Side-chain swaps in an antibody Fv against a DUF2508 family protein

The site on this DUF2508 family protein from Heyndrickxia posed a problem of mixed chemistry. It was mostly helical, with leucines and valines lying right beside glutamates, aspartate and lysines. A binder for such a surface has to cover the greasy parts without stripping water from charged groups and leaving them unpartnered.

The target sequence: MFSKKQKLRKEYDALLLDLVTEVKNEWARQNAIQNMSFEFNEELYYRTKITEAKYVFLFREVKKRKISLH

The starting antibody Fv: VH: QVQLVQSGAEVKKPGASVKVSCKASGYTTTRLPTHWVRQAPGQGLEWMGRIYPKYGYIKYAPRLQDRVTMTRDTSTSTVYMELSSLRSEDTAVYYCARIEYLDDTDRIVWGQGTTVTVSS VL: DVVMTQSPLSLPVTLGQPASISCKSSQSVVDLLGETMLNWFQQRPGQSPRRLIWKVSNRDSGVPDRFSGSGSGTDFTLKISRVEAEDVGVYYCMQSAQYTYTFGQGTRLEIK

Backbone model:
Amino acid sequence: MFSKKQKLRKEYDALLLDLVTEVKNEWARQNAIQNMSFEFNEELYYRTKITEAKYVFLFREVKKRKISLH
Amino acid sequence: QVQLVQSGAEVKKPGASVKVSCKASGYTTTRLPTHWVRQAPGQGLEWMGRIYPKYGYIKYAPRLQDRVTMTRDTSTSTVYMELSSLRSEDTAVYYCARIEYLDDTDRIVWGQGTTVTVSS
Amino acid sequence: DVVMTQSPLSLPVTLGQPASISCKSSQSVVDLLGETMLNWFQQRPGQSPRRLIWKVSNRDSGVPDRFSGSGSGTDFTLKISRVEAEDVGVYYCMQSAQYTYTFGQGTRLEIK
Repeated sequence: MFSKKQKLRKEYDALLLDLVTEVKNEWARQNAIQNMSFEFNEELYYRTKITEAKYVFLFREVKKRKISLH
Repeated sequence: QVQLVQSGAEVKKPGASVKVSCKASGYTTTRLPTHWVRQAPGQGLEWMGRIYPKYGYIKYAPRLQDRVTMTRDTSTSTVYMELSSLRSEDTAVYYCARIEYLDDTDRIVWGQGTTVTVSS
Repeated sequence: DVVMTQSPLSLPVTLGQPASISCKSSQSVVDLLGETMLNWFQQRPGQSPRRLIWKVSNRDSGVPDRFSGSGSGTDFTLKISRVEAEDVGVYYCMQSAQYTYTFGQGTRLEIK
């Protein structure tokens, strides 16, 4: 019934959700490590900020697409 | 309609490796992940990981990540799962599975399963 | 990892009687879209698993309406209103909300 275009859209939505979920989990892990550290780790701080920026960008894309996957 | 056909049963000794294949036939795509799930005799299901064949994007279950390797051959629509340093507790039926989007819905398609027996 | 804990692990049932299976998650199974990604699978003897329920309470295509799912938070239930002989098998809950997927231990349903 539905077009090849609609099926392709769902395929990309699945990938996007998976990637954003991974980035969110990595960001959460990085924050947890920072919160447990006695000393400031500048390298981890920058990596956490990069991960945060990736998450914000990707989550914005997720919200735009109105994803509906089972 | 997509069908997943897995390679045949294997008998292995402890310490060996096994490589199980999962071939998709019908109208299929390399942009969706193929999951691997195993089930030891009389035990429950254990998710092993997933691979997106087109992109090579892989995630392994943490308990297995040191011993499992997933690869793909997009030209033959086949994914592989290799488990190394086999132990008797790796005796199981190994399934591949993927979500297919059909019409307004989705469905999970499963391979027939591959029995791997690890015995001394 | 999210631990999914089922009870009971063995469930003998008389034909025509209801059955109820509990699943508890060790943490939230809500995804980043706000959807509760709790699934139920059935595995009949000698067969590959089959999805019954997605997103807590939605029956998959071809699943009889005697199967229903419910729950919220971390507590979920699969119910079979009237058990039939074909319902023999093992039932698993599974979460697909997190980075890795996890199954419950399974509940073996048998006819007594």

All the structures and binding effects here were inferred by computation, and none was observed in an experiment. Residues are numbered sequentially along each chain. Antibody residues are marked heavy or light, and all others belong to the target.

The first mutant had lysine in place of heavy Tyr55 and threonine in place of heavy Asp104. The tyrosine, in CDR-H2, had rested on target Leu15, while the aspartate, in CDR-H3, had only grazed Met1, Phe2 and Lys10. The mutant ranked far lower than the start and was dropped. It gave no reliable bound structure, so there were no new contacts to read. A charged lysine may have been a poor cover for Leu15, but either swap could have been responsible.

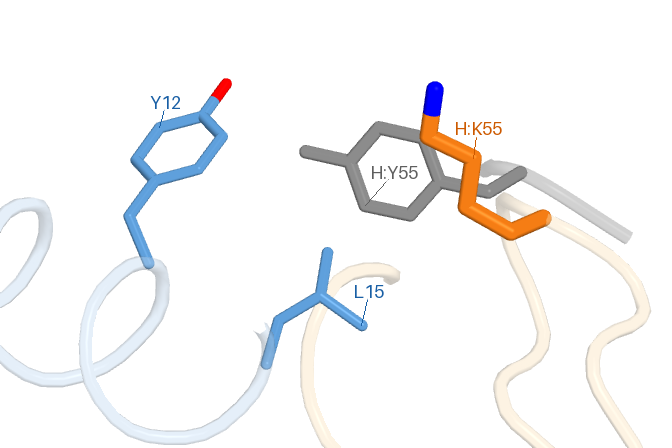
Lysine in place of heavy Tyr55 near target Tyr12 and Leu15, with the old side chain gray, the new one orange and the target residues blue. Dashes in these pictures mark polar contacts in a single prediction; some don't hold up in repeat predictions, and the text doesn't count them.

The next mutant put histidine in place of heavy Tyr55 and valine in place of light Trp54. The tyrosine had covered target Leu15, and the tryptophan, a framework residue, had lain against target His70. Together the swaps were predicted to destabilize the complex severely, and the Fv could not be placed with confidence. Both shrank a large ring system or removed it, which probably cost packing surface, though their effects could not be separated.

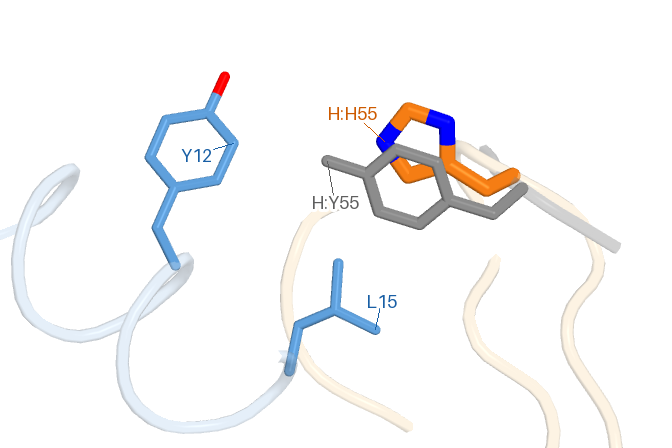
Histidine in place of heavy Tyr55, laid onto the earlier design's pose, with target Tyr12 and Leu15.

Asparagine in place of light Trp54 changed only the partner of target His70. This was a far poorer predicted binder than the start, with no trustworthy pose. Histidine packs well against a broad aromatic face, and a small amide presumably could not supply one.

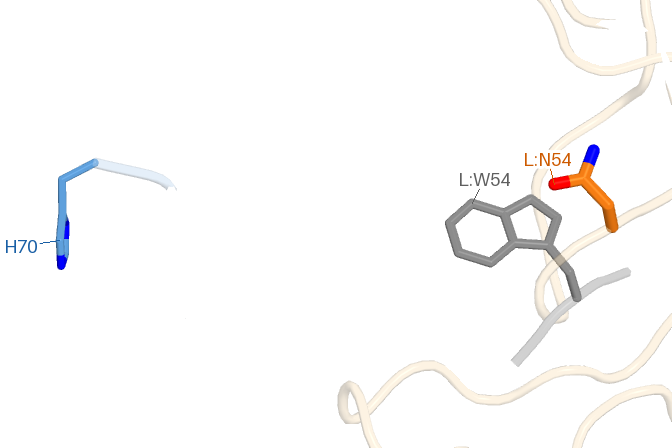
Asparagine in place of light Trp54, beside target His70.

Aspartate in place of heavy Tyr55 was also a single swap, this time of the ring over target Leu15. It ranked far lower, and its bound arrangement was uncertain. A change at this position alone was thus enough to spoil the prediction, plausibly because a short carboxylate offers leucine little surface and is costly to take out of water.

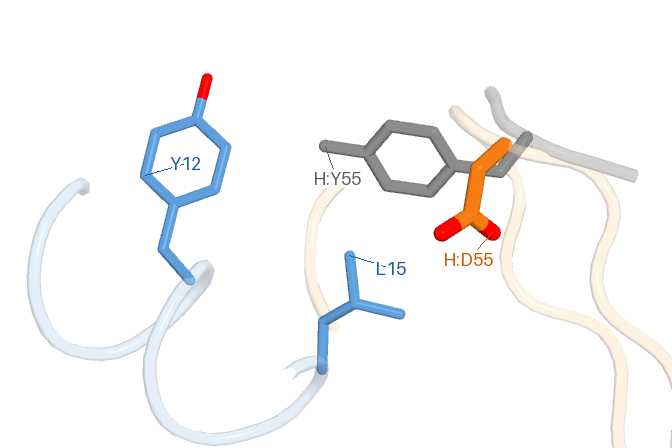
Aspartate in place of heavy Tyr55, superimposed on the earlier design's pose, with target Tyr12 and Leu15.

In CDR-L1, valine went in place of light Leu32, which had nestled against target Leu17, Val20, Thr21 and Phe59. The swap was predicted to stabilize the complex, and this mutant became the best design so far. The valine only brushed those residues and Lys24, so the contacts did not explain the gain. A side chain branched close to the backbone may simply have suited the loop better.

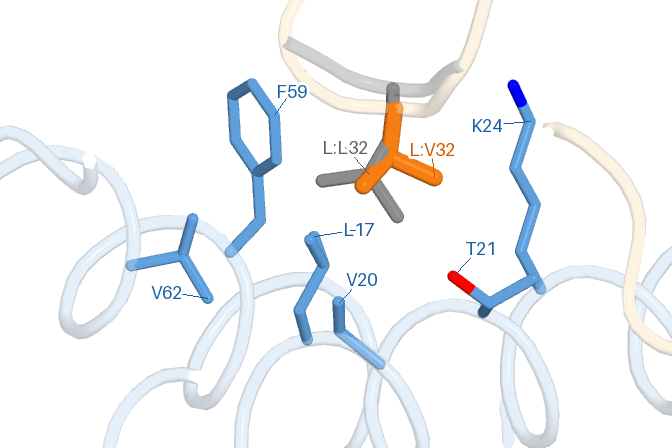
Valine in place of light Leu32, among target Leu17, Val20, Thr21, Lys24, Phe59 and Val62.

With that valine carried forward, lysine was tried in place of light Trp54, the ring against target His70. The mutant ranked far below the best design so far and yielded no dependable model of the complex. Lysine has length but no flat face, so this again suggested that His70 needed a ring to lean on.

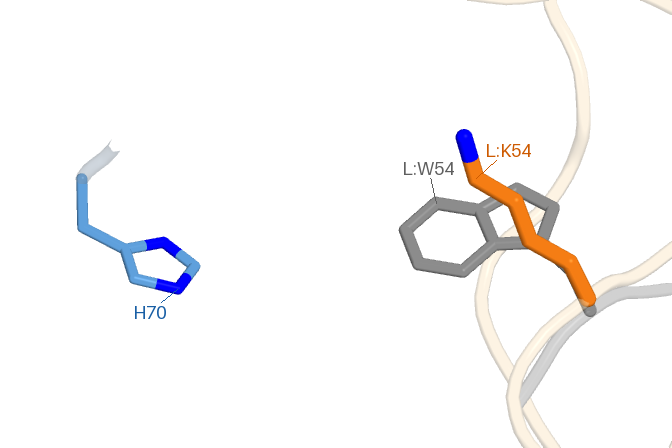
Lysine in place of light Trp54, beside target His70.

Next came glycine in place of heavy Arg31, in CDR-H1, with threonine in place of light Tyr99, in CDR-L3. The arginine had lain along target Leu8, Glu11 and Tyr12 and formed a salt bridge with Glu11, and the tyrosine had leaned on Glu22. This was a better predicted binder, so both swaps joined the valine in the best design so far.

The glycine hardly reached Glu11, whereas the threonine sat against both Thr21 and Glu22. Elsewhere, heavy Lys54 took up a salt bridge with Glu11, and heavy Tyr52 gained a hydrogen bond to the backbone of Ala14. Heavy Thr29 lost its hydrogen bond to Glu11, and heavy Tyr101 came off Leu69. Shedding bulk may have let the loops settle differently on the helix, but neither swap could be credited alone.

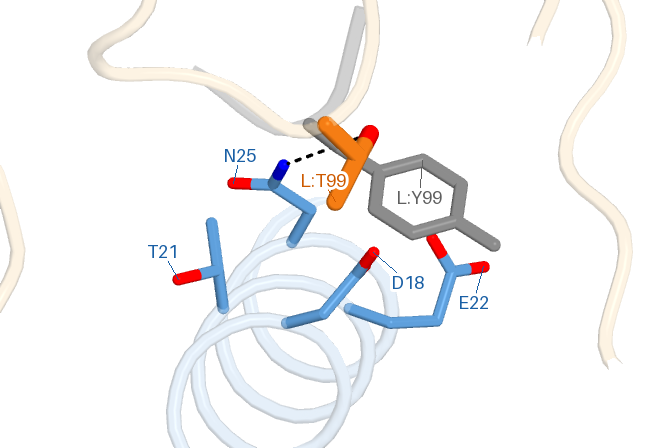
Threonine in place of light Tyr99, with target Asp18, Thr21, Glu22 and Asn25.

Glutamine was then put in place of heavy Tyr57, a CDR-H2 residue that by now spanned target Leu15, Asp18 and Leu19. The mutant ranked lower and was set aside. Glutamine kept only a glancing contact with Leu15, so the likely cost was the loss of the ring's cover over neighboring turns of the helix.

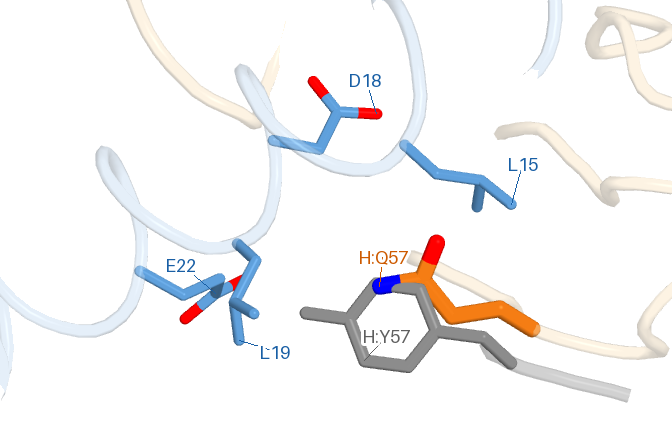
Glutamine in place of heavy Tyr57, with target Leu15, Asp18, Leu19 and Glu22.

Another mutant had asparagine in place of light Thr99, which had touched target Thr21 and Glu22. Its rank was essentially unchanged, and the threonine stayed. Asparagine held the same contacts and added a hydrogen bond to Glu22, while the salt bridge from heavy Lys54 to Glu11 disappeared. The gain and loss may have cancelled, or either small polar residue may have served equally well.

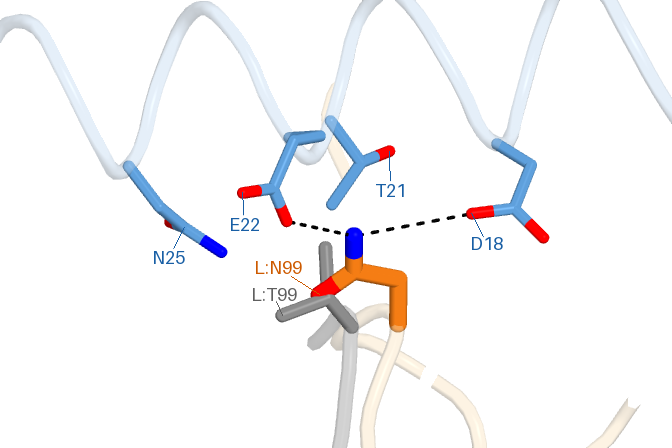
Asparagine in place of light Thr99, with target Asp18, Thr21, Glu22 and Asn25.

Asparagine in place of heavy Tyr57 was paired with serine in place of heavy Asp106. The tyrosine had covered target Leu15, Asp18 and Leu19, and the CDR-H3 aspartate had pressed against His70 and hydrogen-bonded to it. The pair was predicted to destabilize the complex greatly. Serine preserved both kinds of contact with His70, but asparagine reached only Leu15. As with glutamine, the missing ring was the likelier cause, although losing the aspartate's charge could have contributed.

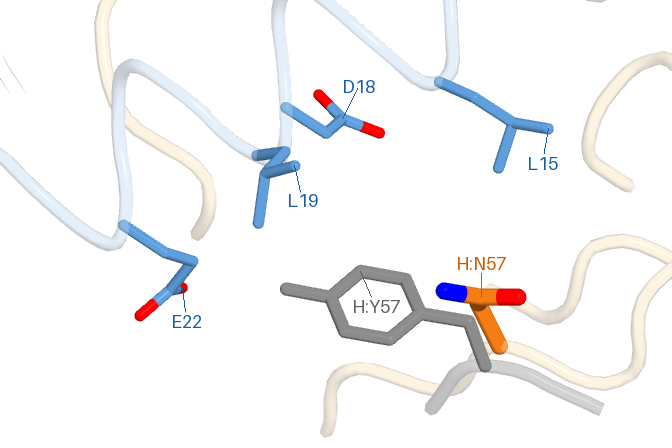
Asparagine in place of heavy Tyr57, with target Leu15, Asp18, Leu19 and Glu22.

The following mutant carried isoleucine in place of light Val32, which in this design rested on target Thr21, and tyrosine in place of light Trp54, the partner of His70. It ranked about level with the best design so far, and neither swap was kept. Isoleucine met Leu17, Val20 and Lys24, tyrosine stayed against His70, and light Arg51 gained a hydrogen bond to the His70 backbone. This fitted a preference for a beta-branched residue at light 32 and an aromatic one at light 54, though opposing effects could have been hidden in the pair.

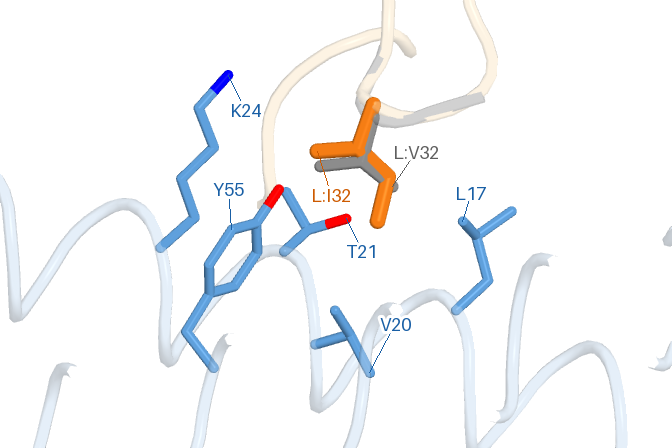
Isoleucine in place of light Val32, with the target's Leu17, Val20, Thr21, Lys24 and Tyr55.

Serine in place of heavy Thr29 removed a methyl group from a CDR-H1 residue lying against target Lys7 and Glu11. Predicted stability stayed about the same, and threonine was retained. Serine gave up that packing and hydrogen-bonded to Glu11, apparently an even trade.

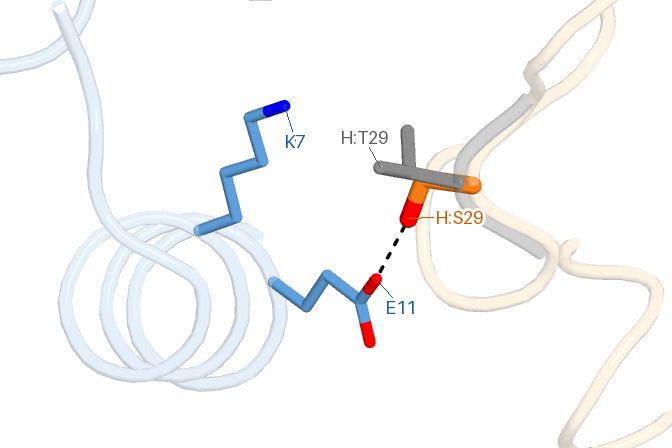
Serine in place of heavy Thr29, with target Lys7 and Glu11.

Histidine went in place of heavy Lys59, which had formed a salt bridge from CDR-H2 to target Glu22. The result was a comparable predicted binder, so the lysine remained. Histidine lay against Glu22 and hydrogen-bonded to Asp18, while light Thr99 lost its packing with Thr21 and Glu22. The acidic patch seemed to accept a hydrogen-bonding ring about as readily as a full positive charge.

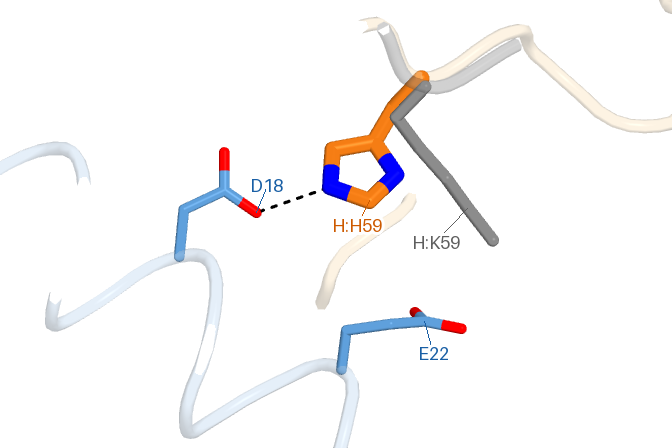
Histidine in place of heavy Lys59, with target Asp18 and Glu22.

In CDR-H3, glutamate was tried in place of heavy Thr105, which had only skimmed target Phe2. The ranking hardly moved, and the swap was not carried forward. Glutamate made the same faint contact, so its charge probably stayed out in the solvent.

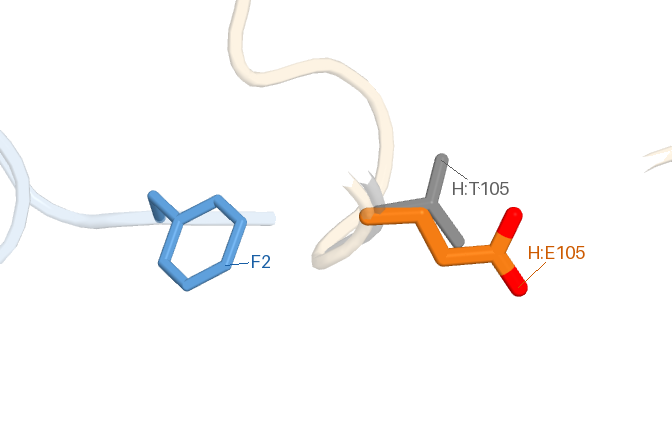
Glutamate in place of heavy Thr105, near target Phe2.

Serine was put in place of heavy Leu32, a CDR-H1 residue that had pressed against target Glu11. This mutant ranked higher and became the best design so far. Serine stayed in contact with Glu11 and hydrogen-bonded to it. Heavy Thr29 regained its own bond to Glu11 and reached Leu8, and heavy Tyr101 came against Glu11 while leaving Phe2. The heavy Lys54 salt bridge to Glu11 and the heavy Asp106 hydrogen bond to His70 were lost. Most likely, a small hydroxyl was a better neighbor for the carboxylate than leucine's hydrocarbon had been.

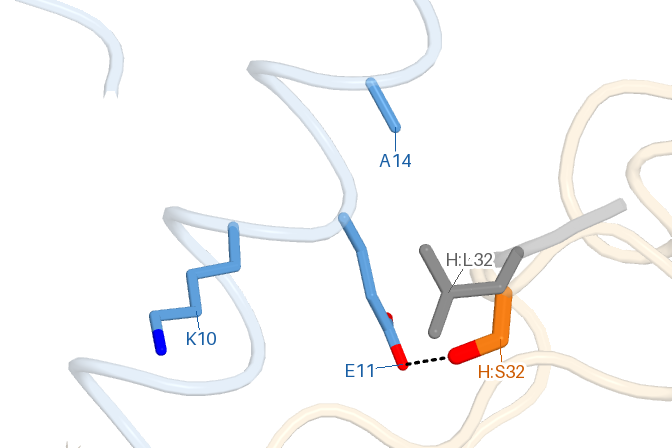
Serine in place of heavy Leu32, with target Lys10, Glu11 and Ala14.

That mutant was the best design overall, differing from the start by heavy Gly31, heavy Ser32, light Val32 and light Thr99. It ranked far higher than the start, although its predicted interface was only moderately confident.

Its sequence: VH: QVQLVQSGAEVKKPGASVKVSCKASGYTTTGSPTHWVRQAPGQGLEWMGRIYPKYGYIKYAPRLQDRVTMTRDTSTSTVYMELSSLRSEDTAVYYCARIEYLDDTDRIVWGQGTTVTVSS VL: DVVMTQSPLSLPVTLGQPASISCKSSQSVVDVLGETMLNWFQQRPGQSPRRLIWKVSNRDSGVPDRFSGSGSGTDFTLKISRVEAEDVGVYYCMQSAQTTYTFGQGTRLEIK

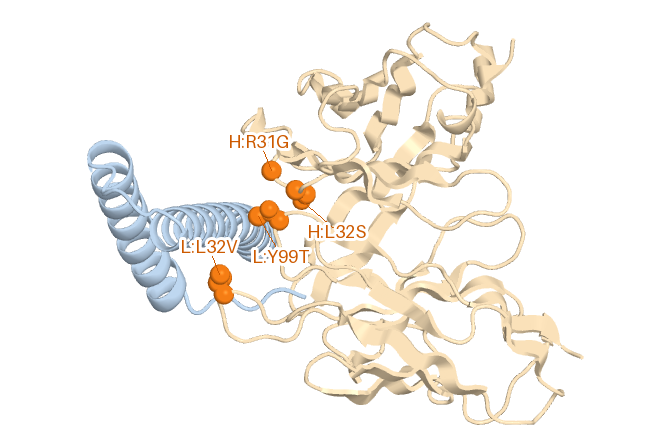
The whole final complex, with the target pale blue, the binder pale orange and the side chains that differ from the start shown as orange spheres.

Taken together, the predictions favored aromatic cover for the target's helical leucines and its loop histidine: tyrosines at heavy 55 and 57 over the Leu15 and Leu19 patch, and tryptophan, or possibly tyrosine, at light 54 against His70. Near Thr21 they preferred valine to leucine at light 32, with isoleucine perhaps as good. Light Leu33, which was never varied, covered Leu17, Val62 and Ile67.

For the target's acids, the predictions favored polar partners. Glu11 was held by small hydroxyl residues at heavy 29 and 32 and by the backbone of heavy Gly31. Glu22 accepted lysine or histidine at heavy 59 and threonine or asparagine at light 99. Asp18 paired with heavy Arg50 and heavy Tyr52, though no swap tested those. The things to avoid, by these predictions, were a bulky nonpolar residue at heavy 32 against Glu11 and, above all, smaller or charged replacements for the rings at heavy 55 and 57 or a nonaromatic residue at light 54.